Researcher: The surface this binder covers is a patch of helices, strands and loops on the archaeal large ribosomal subunit protein eL30.

The target sequence is MVKTRSRKKGKRGGPEKSTLSTIPREIRRAVDTGKVVFGSRQGIDFAEKEGKAKLLVVSSNCPKDLKETVENNCKKSQTAFFEFTGTSVELGSLCGKPFLVAVLSVLDEGNSDILKVIGKK

The starting design, a 65-residue minibinder with three helices, is PDEEWDRLVREGAGSLRTLKRLNRLAKRRFRRRRRRGELSEREIEAWEESLEFMDEEIEDEEKYQ

In silico complex, binder last:
Amino acid sequence: MVKTRSRKKGKRGGPEKSTLSTIPREIRRAVDTGKVVFGSRQGIDFAEKEGKAKLLVVSSNCPKDLKETVENNCKKSQTAFFEFTGTSVELGSLCGKPFLVAVLSVLDEGNSDILKVIGKK
Amino acid sequence: PDEEWDRLVREGAGSLRTLKRLNRLAKRRFRRRRRRGELSEREIEAWEESLEFMDEEIEDEEKYQ
């Protein structure tokens, strides 16, 4: 008898996550289970408005002026801000999108622990 | 769709040729999904911004060469 299925081990939270660190994993989970909006124009707006977004994420190669604008808006509105270590292309791939992502806004973290893990650093 | 993007990202490591391939792939997927009515206004804005950034990156790389 051949073994056709590798058994869907599903959610183990163990070794199947070894290729993702905690923060990237939680970002993807927020995309999959919460509400995330992509785009710098929308990110600037969400970052500016108190209580709209819970977290703004920028890529490592996000244009400097754009990154500073988002970060400064987040400081004024007391919104969490995080710089992803990978590039916009990598952030797009992480989010399961076939386009680059320089800025994303987390409106609802869904089932993710992203807000907890970024607070820990 | 995601596999194709991810594969190109792994192969190219930021080369101009790979960036152009990624650009063509993203544009093809955008046109198809938009034509099928699968994208909200917010999603269209995100796609257009991404394509604009990519076009600019390609132009910068070509000028620098």
């Amino acid at each position: 008898m051949v073994k056709t299925r590798s058994r869907k081990k599903g959610k183990r939270g163990g070794p199947e996550k070894s290729t993702l660190s905690t923060i990237p994993r939680e970002i993807r989970r927020a995309v999959d289970t919460g509400k995330v909006v992509f785009g710098s124009r929308q990110g600037i707006d969400f970052a500016e408005k108190e209580g709209k977004a819970k977290l703004l994420v920028v890529s490592s190669n996000c244009p400097k002026d754009l990154k500073e604008t988002v970060e400064n808006n987040c400081k004024k509105s007391q919104t969490a801000f995080f710089e992803f270590t990978g590039t916009s292309v990598e952030l797009g791939s992480l989010c399961g999108k076939p386009f680059l992502v320089a800025v994303l806004s987390v409106l609802d973290e869904g089932n993710s622990d992203i807000l907890k893990v970024i607070g820990k650093k | 769709p995601d596999e194709e993007w991810d594969r190109l990202v792994r192969e190219g490591a930021g080369s101009l040729r790979t960036l152009k391939r990624l650009n063509r792939l993203a544009k093809r997927r955008f046109r198809r999904r938009r034509r099928r009515g699968e994208l909200s206004e917010r999603e269209i804005e995100a796609w257009e911004e991404s394509l604009e950034f990519m076009d600019e990156e390609i132009e910068d790389e070509e000028k620098y060469q």

How do they fit together?

Modeller: Binder helix 1 lies against the target's V89, S93 and the loop carrying P98, F99 and L100. Helix 2 reaches P98, while helix 3 runs from V37 to Q42 across to that same loop. All structures and binding effects here are computed, and none has been checked by experiment. Each round is compared with the baseline, the best design up to that point.

Researcher: What does W5F do in binder helix 1?

Modeller: Predicted affinity falls sharply, so W5 stays. Tryptophan rests against the target's S93, P98 and F99, whereas the phenylalanine variant cannot be placed reliably. The smaller ring may fill too little of this site.

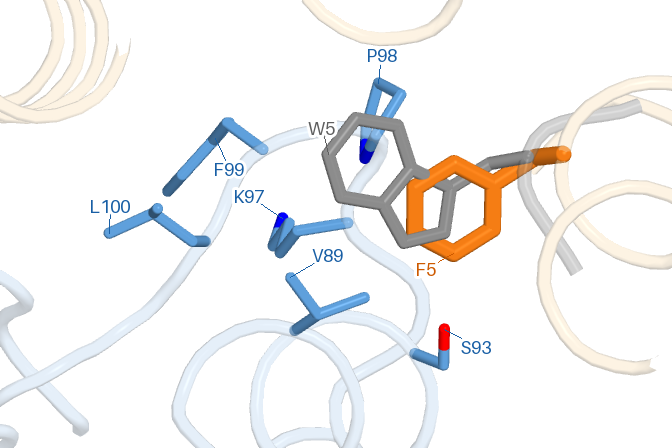
W5F is overlaid on the earlier pose near target S93, P98 and F99, with the old side chain gray, the new one orange and target residues blue. The close-ups each come from a single predicted structure, whose polar contacts are dashed; a bond that most other predictions lack is treated as absent in the text.

Researcher: And M54L, in helix 3?

Modeller: It is predicted to bind far better and becomes the baseline. Both side chains touch target L100, but leucine is branched and less flexible, and may fit it more snugly. Helix 1 gains too: binder W5 now meets L100 and hydrogen-bonds to the backbone of target V89, while binder V9 reaches target E90. That suggests the whole binder settles more closely.

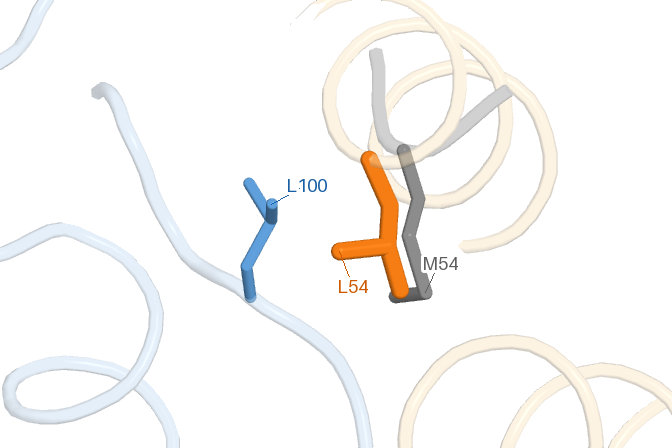
M54L is shown beside target L100.

Researcher: What about its neighbour, F53M?

Modeller: That substitution is predicted to be advantageous and is carried forward. Phenylalanine touches the target's S40, P63, L66, L100 and A102; methionine concentrates on L100 and A102. A flexible hydrophobic chain might suit this space better than a rigid ring, though the reduced contacts alone do not explain the gain.

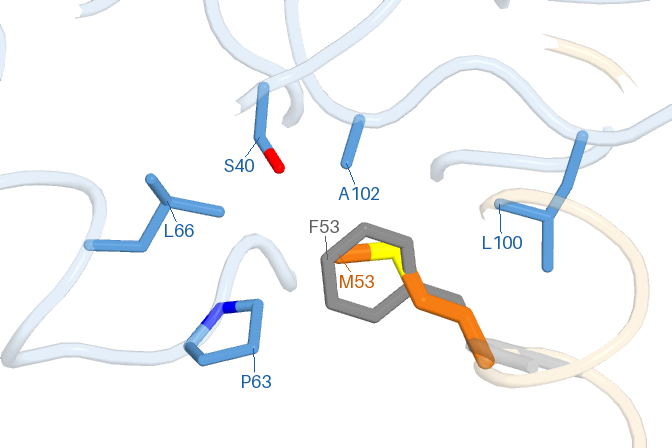
F53M is shown among target S40, P63, L66, L100 and A102.

Researcher: How does S50A fare, a turn earlier in that helix?

Modeller: It is predicted to be tolerated, with no real change, and the baseline keeps serine. Both residues sit against target F99 and L100, but alanine loses the hydrogen bond to the L100 backbone. That bond apparently adds little overall.

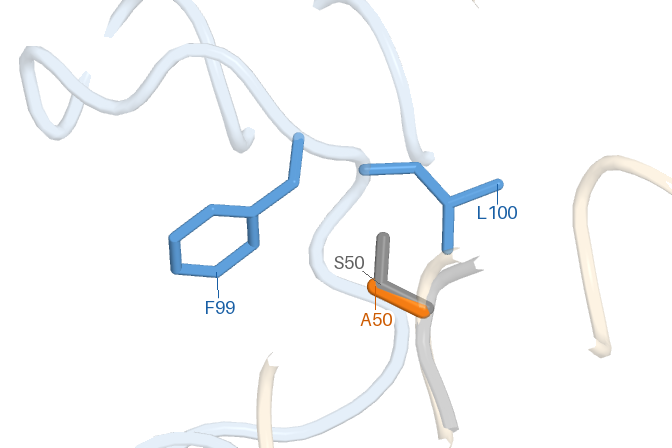
S50A is shown against target F99 and L100.

Researcher: And S50L at the same position?

Modeller: The variant is far inferior by the score and is dropped. Serine's fit against target F99 and L100 gives way to no dependable binding arrangement. Although those neighbours are hydrophobic, there is probably too little room for leucine.

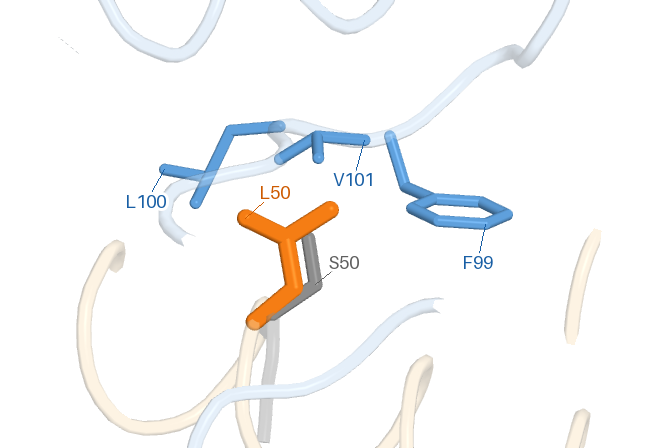
S50L is overlaid on the earlier pose beside target F99, L100 and V101.

Researcher: What happens with A26S in helix 2?

Modeller: Predicted affinity rises, and S26 joins the baseline. Alanine only grazes target P98, while serine hydrogen-bonds to its backbone. A hydroxyl can satisfy a backbone carbonyl with little added bulk, which plausibly accounts for the gain.

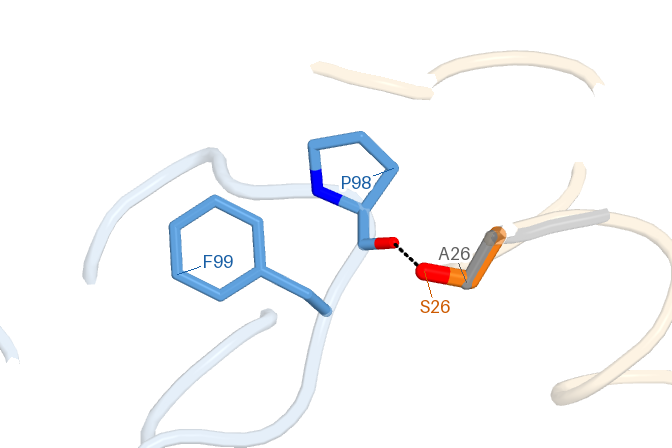
A26S is shown next to target P98 and F99.

Researcher: What does R29Y do, further along helix 2?

Modeller: It is predicted to bind worse, so arginine remains. Either residue lies against target P98, but with tyrosine the binder's D2 loses its own contact with that proline. Aromatic rings often stack well on proline; here the ring may disturb the nearby start of the binder chain.

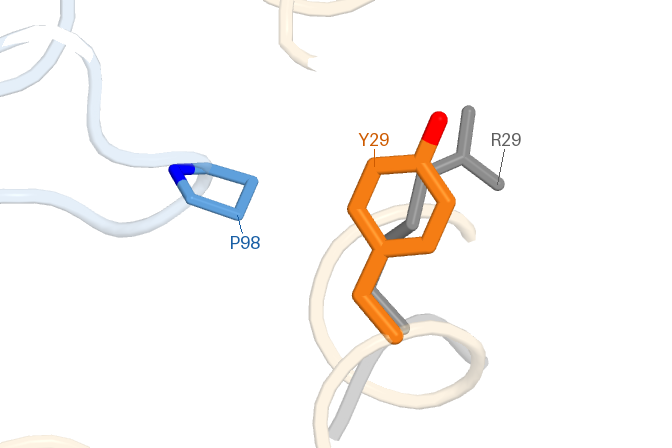
R29Y is shown beside target P98.

Researcher: And R42K, in helix 3?

Modeller: Predicted affinity is about level, and R42 is retained. Arginine touches target V37 and Q42 and hydrogen-bonds to Q42, but also lies near the positive charge of target K35. Lysine keeps only the packing against Q42 and is no longer close to K35, while binder E57 gains a hydrogen bond to target N61. The gains and losses may cancel.

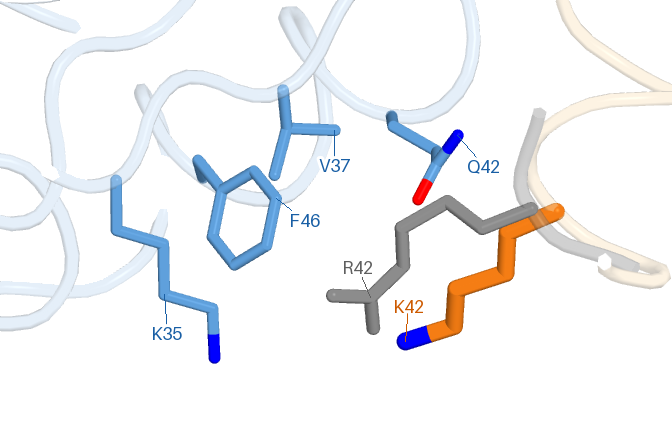
R42K is shown with target K35, V37, Q42 and F46.

Researcher: Back at binder position 50, what about S50I?

Modeller: It is predicted to be severely damaging and is not kept. Where serine tucks against target F99 and L100, isoleucine leaves the binder's placement uncertain. As with leucine, excess bulk is the likely cause.

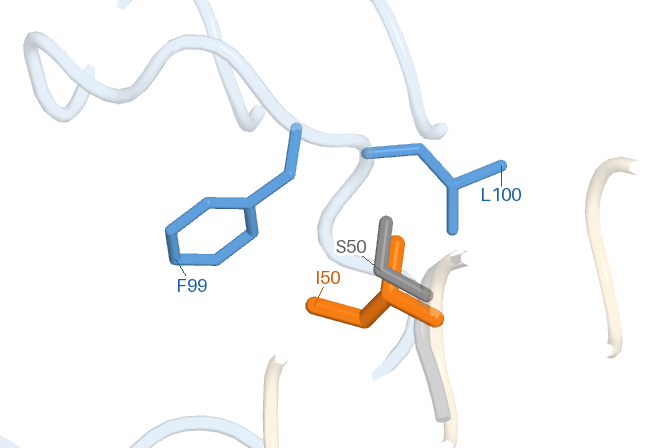
S50I is overlaid on the earlier pose at target F99 and L100.

Researcher: How does W5I compare in helix 1?

Modeller: It is predicted to bind much worse, and tryptophan stays. In this baseline W5 spans the target's V89, S93, P98, F99 and L100 and hydrogen-bonds to the V89 backbone. Isoleucine yields no trustworthy complex. It has neither the broad ring nor the NH donor, so being hydrophobic seems insufficient here.

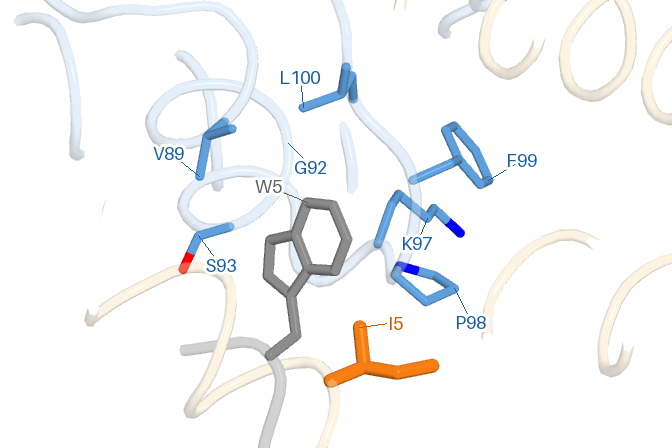
W5I is shown among target V89, S93, P98, F99 and L100.

Researcher: What follows from E49L in helix 3?

Modeller: A steep fall in predicted affinity, so the baseline is unchanged. Glutamate lies over target G39 and S40 and hydrogen-bonds to both the backbone and side chain of S40. With leucine, no convincing pose emerges. A carboxylate can accept bonds from a backbone NH and a hydroxyl, which leucine cannot, so this is probably a polar anchor.

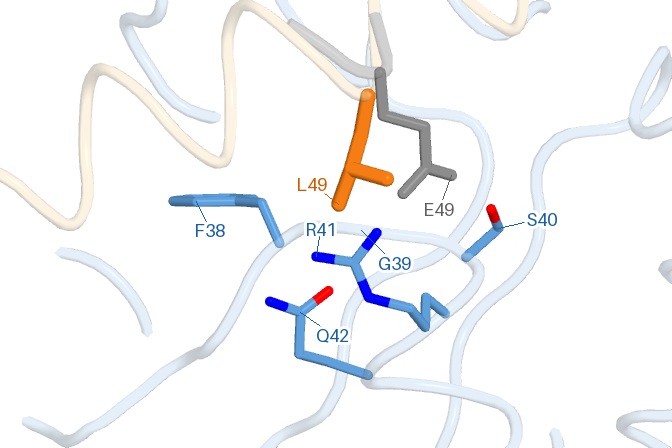
E49L is shown by the target stretch from F38 to Q42.

Researcher: And S50T?

Modeller: By the score it is far inferior, and serine stays. Serine's packing on target F99 and L100 and its backbone bond are replaced by an unreliable pose. Threonine retains a hydroxyl and adds only a methyl group. Since alanine is tolerated while leucine and isoleucine are not, a strict size limit best fits the series.

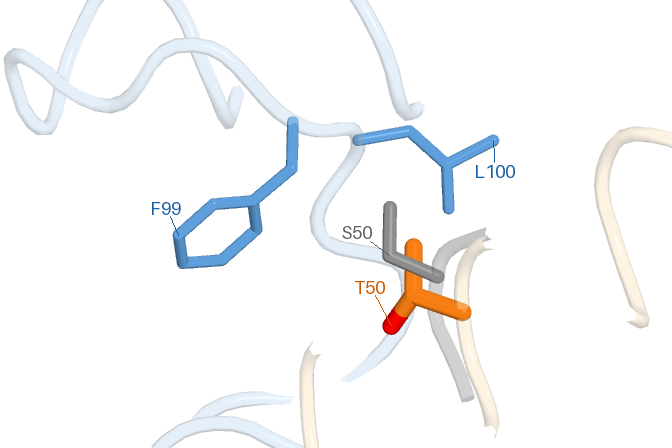
S50T is overlaid on the earlier pose near target F99 and L100.

Researcher: What about E45L, also in helix 3?

Modeller: Predicted binding is essentially unchanged, and the substitution is not adopted. Glutamate only brushes target R41 and Q42, and leucine makes no consistent contact. Unlike binder E49, this glutamate seems too peripheral for its charge to matter much.

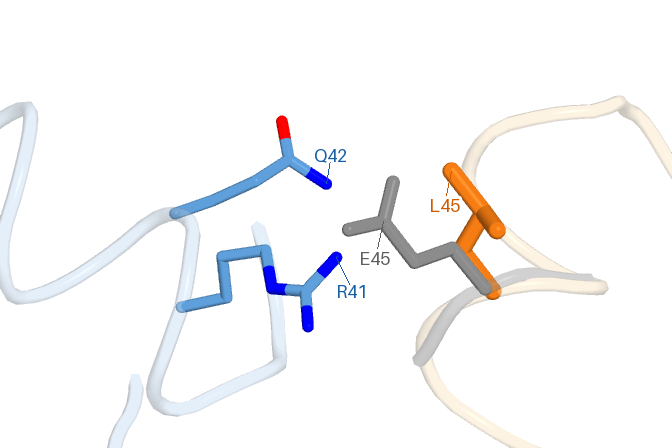
E45L is shown near target R41 and Q42.

Researcher: How does W47I do, two residues along?

Modeller: It is predicted to be tolerated without benefit, so W47 remains. Tryptophan touches target P98 and F99, and isoleucine keeps only F99. A smaller hydrophobic group appears adequate here, in contrast to binder position 5.

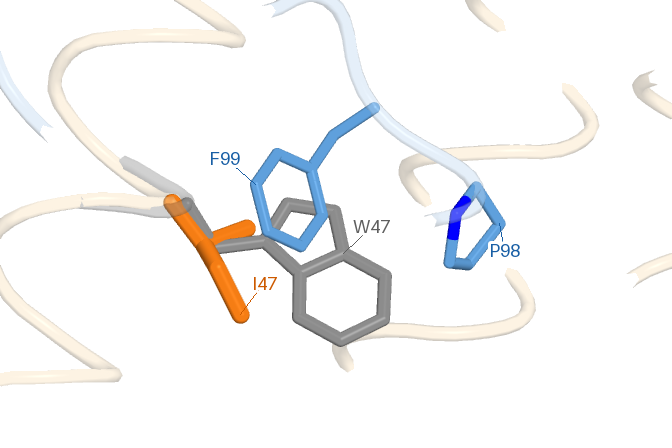
W47I is shown against target P98 and F99.

Researcher: What does W5F do on the present baseline?

Modeller: Predicted affinity falls, though less than in the first round, and W5 is kept. This time the variant has a pose. Phenylalanine holds the target's S93, P98 and F99 but loses V89, L100 and the backbone hydrogen bond, while binder V9 picks up S93. The improved surroundings may cushion the loss without replacing tryptophan's reach and NH.

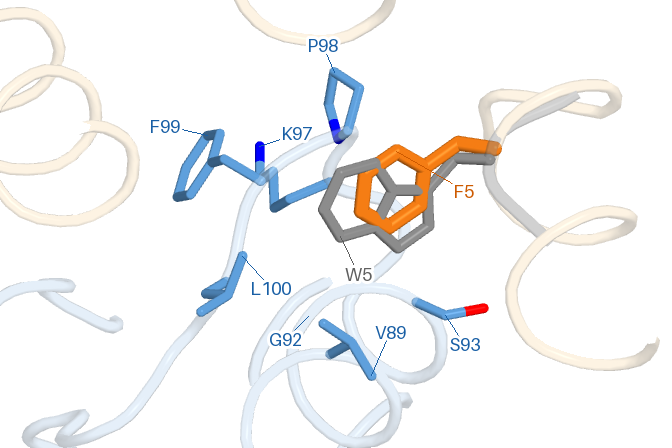
W5F is shown among target V89, S93, P98, F99 and L100.

Researcher: And S26T in helix 2?

Modeller: It is predicted to bind worse, leaving S26 in place. Threonine preserves the hydrogen bond to the target's P98 backbone and adds contact with F99, and binder E57 bonds to target N61. Those contacts do not explain the decline. The branched side chain may crowd the site or suit the helix less well.

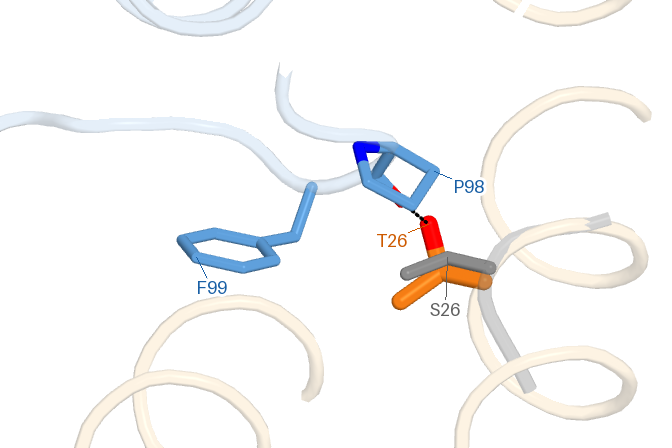
S26T is shown beside target P98 and F99.

Researcher: Which design comes out best overall?

Modeller: The one combining M54L, F53M and A26S. It is predicted to bind far better than the start, and its interface is modelled with confidence.

Its sequence is PDEEWDRLVREGAGSLRTLKRLNRLSKRRFRRRRRRGELSEREIEAWEESLEMLDEEIEDEEKYQ

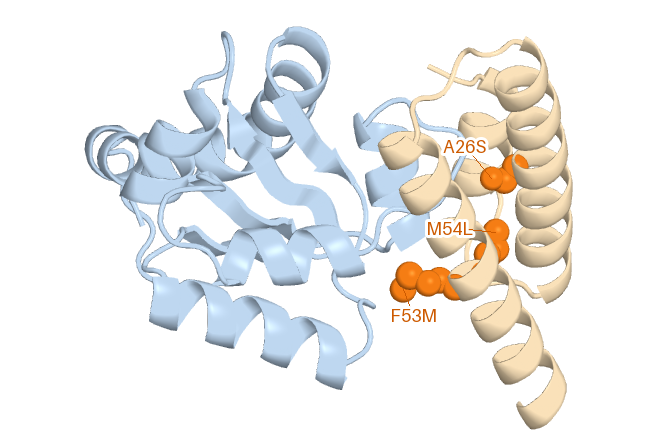
The whole final complex has the target in pale blue, the binder in pale orange and the side chains that differ from the start as orange spheres.

Researcher: What does this target want from a binder?

Modeller: The predictions favor close coverage of the target's P98, F99 and L100 loop, with a polar anchor at its S40. On the binder, that means tryptophan at 5 to bridge the loop and target V89, and glutamate at 49 to bond with S40. Leucine at 54 and methionine at 53 suit the hydrophobic surface around L100, with M53 also reaching target P63 in the final model. Position 50 needs something tiny, serine or alanine, and position 26 does best with serine bonding to the P98 backbone. Binder positions 42, 45 and 47 each accept the alternative tried.

The predictions argue against shrinking W5, putting leucine at 49, exceeding serine's size at 50, or using threonine at 26 or tyrosine at 29. Side-chain size and well-placed hydrogen bonds appear to matter more here than simply adding contacts.